Q: A lysine on one of the target's strands brings a positive charge to a site rich in leucines. The target is an antibiotic biosynthesis monooxygenase from Verrucomicrobiaceae, and the binder is an antibody Fv.

Target sequence: MISLLITVEVDPTRVDEFIAYITEEAADARTKEPGCRRFEISQSIDTPNHFSLAEAYDDLEALEAHRNTPHFILFKERASNGLILNKTAILGNIIDS

Starting binder: VH: EVQLVESGGGLVQPGGSLRLSCAASGFGIRAYGMHWVRQAPGKGLEWVASISYLFAEKSYADSVKGRFTISADTSKNTAYLQMNSLRAEDTAVYYCARDNQNSLDYWGQGTLVTVSS VL: DIQMTQSPSSLSASVGDRVTITCRASQSTSSNLAWYQQKPGKAPKLLIYSTSTLQSGVPSRFSGSRSGTDFTLTISSLQPEDFATYYCQQSSYSIYTFGQGTKVEIK

Backbone model:
């Protein structure tokens, strides 16, 4: 099982827009992707335009499948035009859970 | 042990095509964005293109849009730059580099592309 | 499009001098600014990322700071190995832009 830990810095004037898009994407990932095991969204307590995404997949093939889903492609298009100012990712093996 | 090795540079005529490769070792290109940056002789650095597997994104400098295509083969741990409709101003050393936290923390040694009649 | 104007284009300094290089962004940006060192015939080397964070293995005489749209690289006491060309780079909206470079030469 693999984890994908993402941080996102969002345009502070478009935070509610991002929440709407990412919650739809997360729900689609959890319900439409048999290989998606976790998709959790956290908003920073101190900086409300900062978010973390905690994702988990069965394996790298499941992550490849996620990357090609219509709902992920839709999210990317929605998040274009300056909605996301900065993002980072760590891909790992889950060694304890 | 992170290493990036560019290959595929050479002499090509204007209007020609060339494909550059960047073989990565010591890390997986699935986890890090990959970039091409070029430097014309005696000039500064110019960003060319990037690809992110995790975010399923490709980006290009305006100077190369429509002519250059970045791609990656994660099974070979290799990134590519397909360069079409080459011009004299594309003459440069082409570096590949790894993205970590929106900066380029490891670079290859570059491959020279010369576009000349 | 964010343009980065780097100054000076070149400078001459002696070992032990304090050296300051500035990059000015054409508009307000995030903290995604990096500084690189390049020696002749070699690939660039990352010095600083996120405006002020030193890359692992970079000497503490290098520092980065920001005031508004002005970003500064400082070398507190120039060493012989610091004669090189320095570039700033910002990233925004998945687009990367380099400054034009600053050549630091021995006086």
């Amino acid at each position: 099982m693999i984890s994908l830990l993402i941080t996102v810095e969002v345009d502070p004037t478009r935070v509610d827009e991002f929440i709407a898009y990412i919650t739809e994407e997360a729900a689609d990932a959890r319900t439409k992707e048999p290989g998606c095991r976790r998709f959790e969204i956290s908003q920073s307590i101190d900086t409300p335009n900062h978010f973390s995404l905690a994702e988990a997949y069965d394996d790298l093939e499941a992550l490849e499948a996620h990357r090609n889903t219509p709902h992920f492609i839709l999210f990317k298009e929605r998040a274009s035009n300056g909605l996301i100012l900065n993002k980072t990712a760590i891909l790992g093996n889950i060694i304890d859970s | 042990e992170v290493q990036l090795v560019e290959s595929g540079g050479g002499l090509v005529q204007p209007g020609g095509s060339l494909r550059l490769s960047c073989a990565a070792s010591g890390f997986g290109i699935r986890a890090y964005g990959m970039h091409w940056v070029r430097q014309a002789p005696g000039k500064g650095l110019e960003w060319v293109a990037s690809i992110s597997y995790l975010f399923a994104e490709k980006s290009y400098a305006d100077s190369v849009k429509g002519r250059f295509t970045i791609s990656a083969d994660t099974s070979k741990n290799t990134a590519y730059l397909q360069m079409n409709s080459l011009r004299a101003e594309d003459t440069a050393v082409y570096y590949c580099a790894r993205d970590n936290q929106n900066s380029l923390d490891y670079w290859g040694q570059g491959t020279l592309v010369t576009v000349s009649s | 499009d964010i343009q980065m104007t780097q100054s000076p284009s070149s400078l001459s300094a002696s070992v032990g001098d304090r050296v300051t290089i500035t990059c000015r962004a054409s508009q307000s940006t995030s903290s995604n600014l990096a500084w690189y060192q390049q020696k002749p015939g070699k690939a660039p080397k990352l010095l600083i990322y996120s405006t002020s964070t030193l890359q692992s293995g970079v000497p503490s005489r290098f520092s980065g700071s920001r005031s508004g749209t002005d970003f500064t690289l400082t070398i507190s006491s120039l060493q012989p190995e610091d004669f090189a060309t320095y570039y700033c780079q910002q990233s925004s909206y998945s687009i990367y832009t380099f400054g034009q470079g600053t050549k630091v030469e021995i006086k």

How do they meet?

A: All the structures and binding effects here are computed, not measured. Numbering is sequential along each chain; H: and L: mark the heavy and light chains, and target residues have no prefix. That lysine, Lys87, forms a salt bridge with H:Glu57 in CDR-H2, a loop that spans the target's strands and helices. CDR-H3 and CDR-L1 hydrogen-bond to neighboring Asn86.

Q: In what direction, if any, would H:N102D move binding?

A: Downward, by prediction. H:Asn102 in CDR-H3 hydrogen-bonds to Asn86, whereas the aspartate mutant cannot be placed reliably. Trading an amide for a charged group that only accepts hydrogen bonds may be the cost.

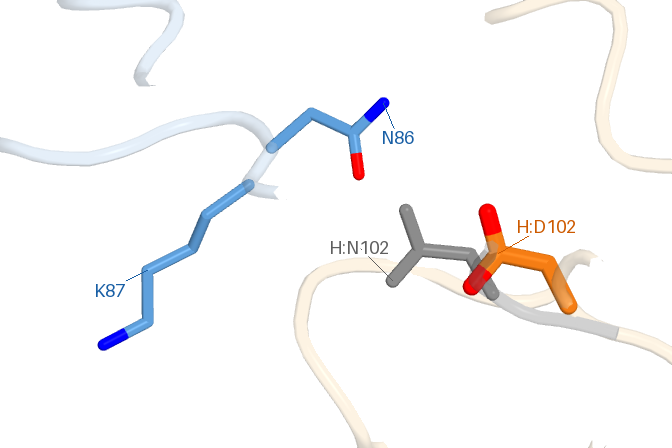
H:N102D beside Asn86 and Lys87, with the old side chain gray, the new one orange and target residues blue. Throughout, dashed lines are the polar contacts of just the one model drawn; the discussion ignores those that don't recur across predictions.

Q: What does H:E57D/L:I95T do to binding?

A: Nothing notable in the prediction, so neither mutation is kept. H:Asp57 retains the salt bridge to Lys87 and adds one to Lys76, while H:Leu54 shifts from Leu4 to Ala89. Position L:95 in CDR-L3 makes no lasting contact either way. Either acid seems to suit these lysines.

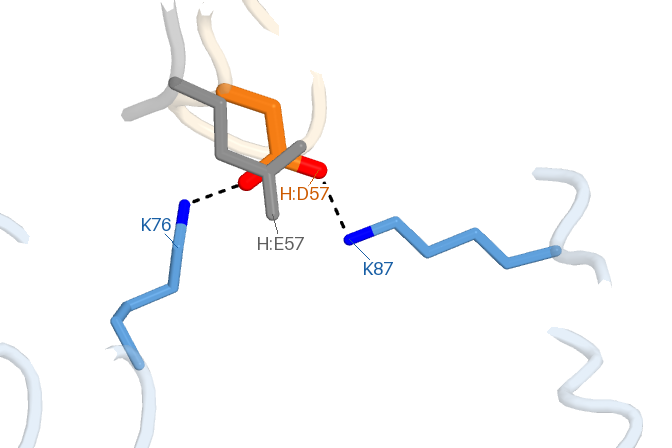
H:E57D with Lys76 and Lys87.

Q: Weaker or stronger: the binder with H:L54I/F55G?

A: Much weaker, as modelled. In CDR-H2, H:Leu54 rests against Leu4 and Leu91, and H:Phe55 against Ile6 and Lys87. The mutant has no dependable binding position. Losing the ring and reshaping its neighbor probably disrupts hydrophobic packing, though their shares cannot be separated.

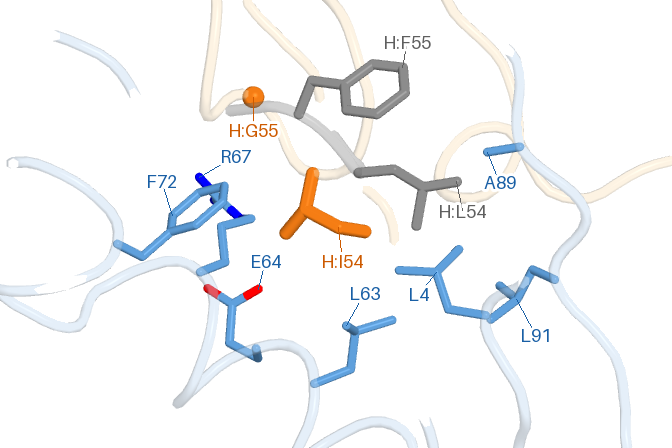
H:L54I/F55G laid onto the earlier design's pose, near Leu4, Phe72, Ala89 and Leu91.

Q: Which way would H:L54F move binding?

A: Predicted binding goes down. Leucine fits against Leu4 and Leu91, but with phenylalanine the placement becomes uncertain. Both are hydrophobic, so the ring's size or shape is the likely problem.

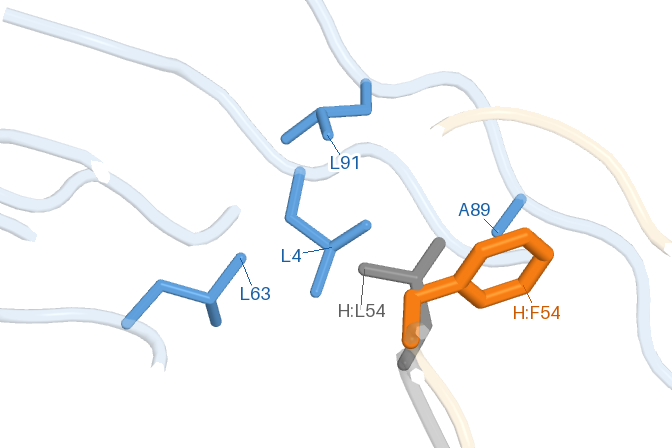
H:L54F among Leu4, Leu63, Ala89 and Leu91.

Q: What does H:R30V do?

A: It strengthens predicted binding and becomes the best design so far. H:Arg30 in CDR-H1 lies against Leu60 and Leu91, while valine only grazes Leu91. Despite less contact, a small nonpolar group may suit these leucines better than a long, charged one.

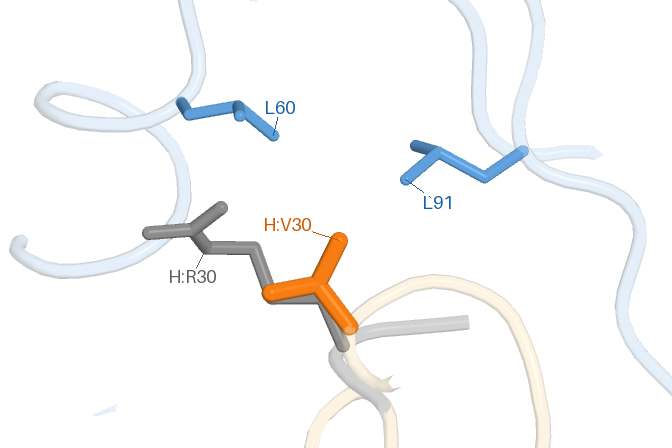
H:R30V beside Leu60 and Leu91.

Q: Weaker or stronger with L:N32S/S92Y added?

A: Stronger, by prediction, and both mutations join H:R30V in the best design so far. In CDR-L1, L:Ser32 gives up asparagine's hydrogen bond to Asn86 and merely brushes it. In CDR-L3, L:Tyr92 packs against Leu85, which serine hardly reached, and L:Tyr93 gains a hydrogen bond to the Gly82 backbone. Covering Leu85 could explain the gain, but neither mutation is assessed alone.

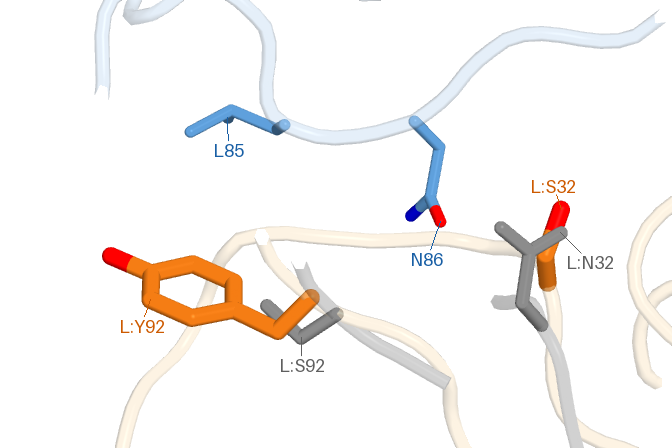
L:N32S/S92Y with Leu85 and Asn86.

Q: In what direction would H:Y53G move binding?

A: Sharply downward in the model. H:Tyr53 in CDR-H2 hydrogen-bonds to Glu64 and meets Arg67 through both packing and a backbone hydrogen bond. The glycine mutant has no convincing placement. It probably loses an anchor on this helix, and may loosen the loop too.

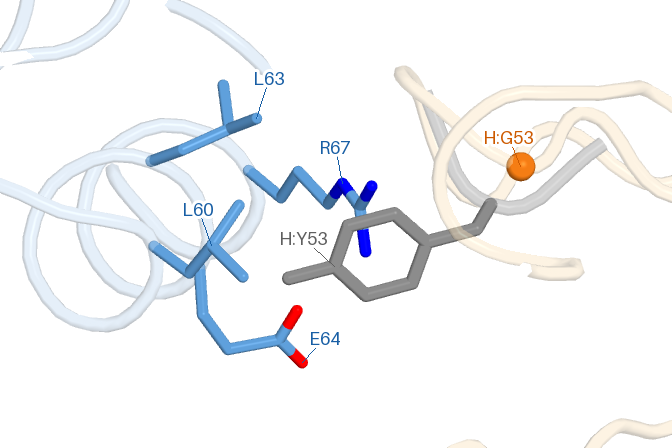
H:Y53G near Leu60, Leu63, Glu64 and Arg67.

Q: What does H:F55L do to binding?

A: It greatly weakens predicted binding. H:Phe55 now lies across Ile6, Lys87, Thr88 and Ala89. Leucine loses Thr88, and L:Ser91 loses a backbone hydrogen bond to Asn86. CDR-H2 picks up contacts with Phe72, Lys76 and Ala89, yet these apparently cannot replace a flat ring against the strands.

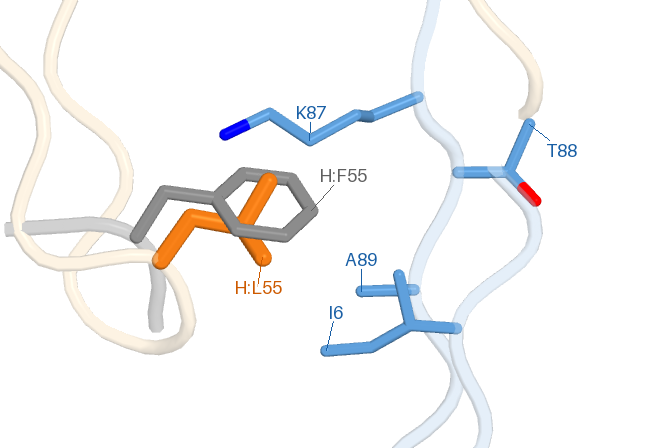
H:F55L with Ile6, Lys87, Thr88 and Ala89.

Q: Weaker or stronger: H:A31G/F55L?

A: Far weaker, as computed. H:Ala31 in CDR-H1 packs against Leu91, which glycine scarcely reaches. H:Leu55 again misses Thr88, while H:Ala56 gains Phe72. Since H:F55L alone causes a large predicted loss, the glycine's own effect is unclear.

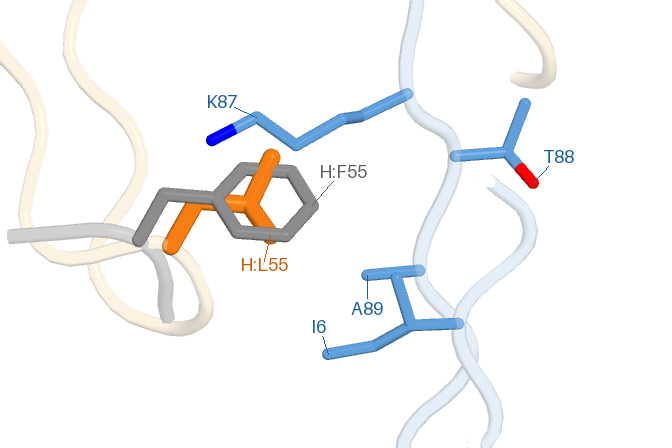
H:F55L from the double mutant, with Ile6, Lys87, Thr88 and Ala89.

Q: Which way would H:N102S move binding?

A: Steeply down, by prediction. In the best design so far, H:Asn102 only skims Asn86, Lys87 and Thr88. Serine forms a hydrogen bond to Asn86, but L:Ser91 loses its own bonds to that residue. With aspartate also faring worse, the amide may best suit the surrounding polar network.

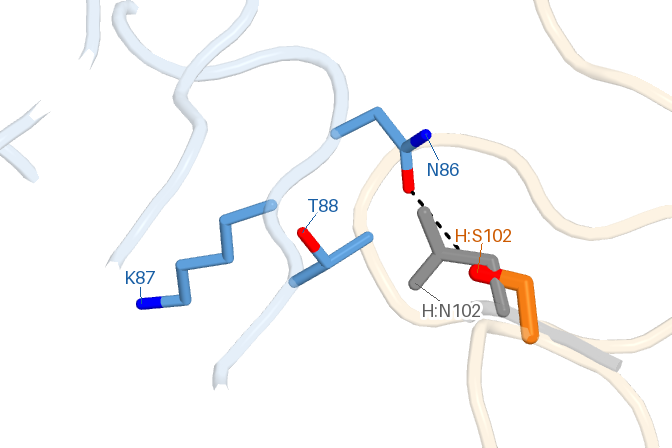
H:N102S near Asn86, Lys87 and Thr88.

Q: What does H:F55Y do?

A: It weakens modelled binding a great deal. Tyrosine keeps the packing on Lys87, Thr88 and Ala89 and hydrogen-bonds to the backbone of Thr88 and Ala89, but loses Ile6. The hydroxyl may pull the ring out of its hydrophobic seat.

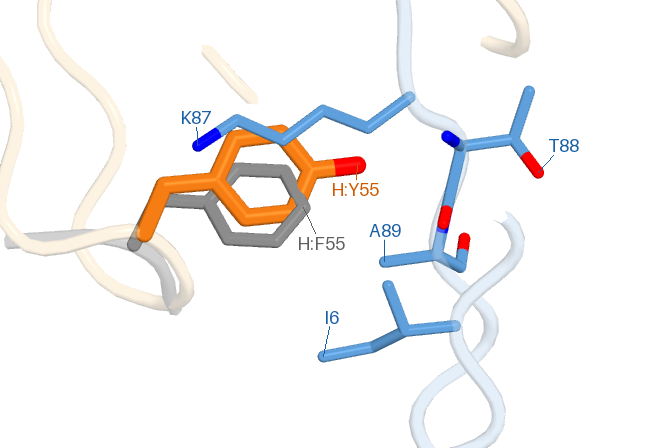
H:F55Y with Ile6, Lys87, Thr88 and Ala89.

Q: Weaker or stronger: the binder with L:T29Y?

A: Neither, in the prediction, and it is not kept. L:Thr29 in CDR-L1 just brushes Glu9, and tyrosine finds no consistent partner. The position appears peripheral.

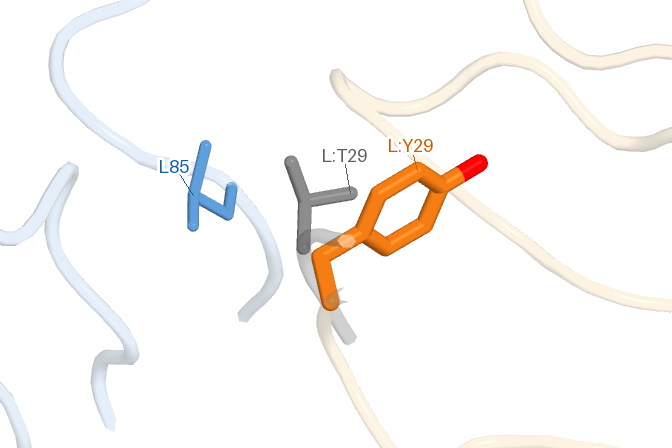
L:T29Y with Leu85.

Q: In what direction would L:Y93G move binding?

A: Upward, as predicted, making this the best design so far. L:Tyr93 in CDR-L3 packs against Gly82, Ile84 and Leu85 and hydrogen-bonds to the Gly82 backbone. Glycine keeps only the existing backbone-to-backbone hydrogen bond with Leu85. The contacts don't explain the gain; perhaps glycine lets that backbone pairing settle more easily.

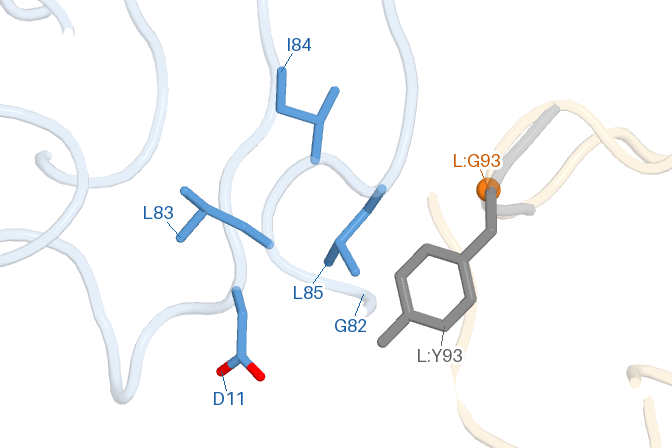
L:Y93G near Gly82, Leu83, Ile84 and Leu85.

Q: What does the reversion H:V30R do?

A: It weakens predicted binding, so valine stays. Arginine regains its packing on Leu60 and Leu91, where valine only grazes Leu91. The preference for valine therefore holds with the altered light chain, perhaps because a charge is costly beside leucines.

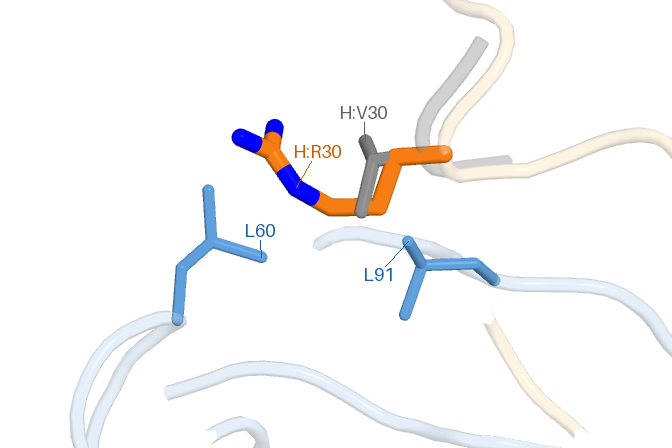
H:V30R beside Leu60 and Leu91.

Q: Weaker or stronger with H:V30R/K58T?

A: Weaker, by prediction, and neither mutation is kept. H:Arg30 again lies against Leu60 and Leu91. Position H:58 in CDR-H2 has no stable target contact as lysine or threonine. The arginine could account for the loss by itself.

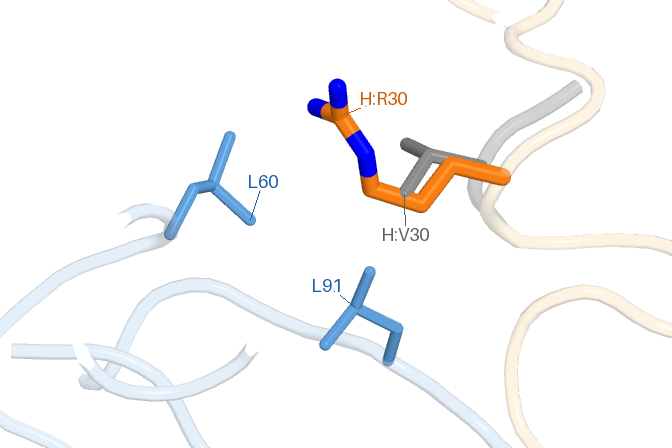
H:V30R from the double mutant, with Leu60 and Leu91.

Q: Which design comes out best overall?

A: The one carrying H:R30V and L:N32S/S92Y/Y93G. It is predicted to bind far better than the starting design, with moderate confidence in the modelled interface.

Its sequence: VH: EVQLVESGGGLVQPGGSLRLSCAASGFGIVAYGMHWVRQAPGKGLEWVASISYLFAEKSYADSVKGRFTISADTSKNTAYLQMNSLRAEDTAVYYCARDNQNSLDYWGQGTLVTVSS VL: DIQMTQSPSSLSASVGDRVTITCRASQSTSSSLAWYQQKPGKAPKLLIYSTSTLQSGVPSRFSGSRSGTDFTLTISSLQPEDFATYYCQQSYGSIYTFGQGTKVEIK

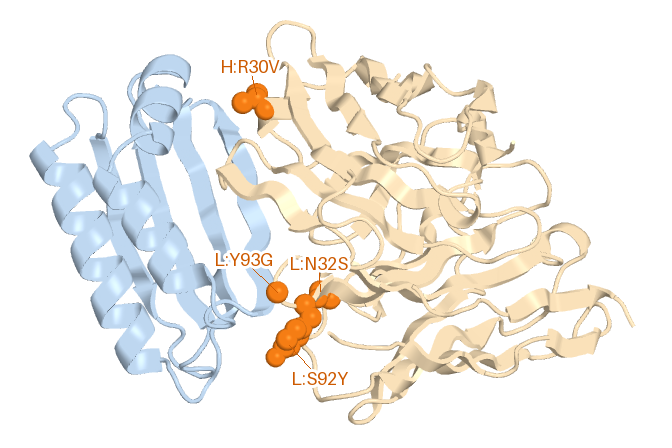
The whole final complex, with the target pale blue, the binder pale orange and side chains that differ from the start as orange spheres.

Q: What does this target want from a binder?

A: The predictions favor a close-fitting CDR-H2: tyrosine at H:53 for Glu64 and Arg67, leucine at H:54 for Leu4 and Leu91, and phenylalanine at H:55 across Ile6 and Lys87 to Ala89. H:Ala56 meets Phe72 and Lys76, and an acid at H:57 pairs with Lys87.

Along that lysine's strand, they favor asparagine at H:102, which bonds to the Lys87 backbone in the final model, while L:Ser30 and L:Ser91 bond to Asn86. Leu85 takes packing from L:Tyr92, introduced together with L:Ser32, and a backbone bond from L:Gly93. Near Leu91, valine is preferred at H:30, beside H:Ala31.

They disfavor arginine at H:30, glycine at H:53, phenylalanine at H:54, leucine or tyrosine at H:55, and aspartate or serine at H:102. Extra contacts alone are a poor guide here, since smaller side chains improve predicted binding at both H:30 and L:93.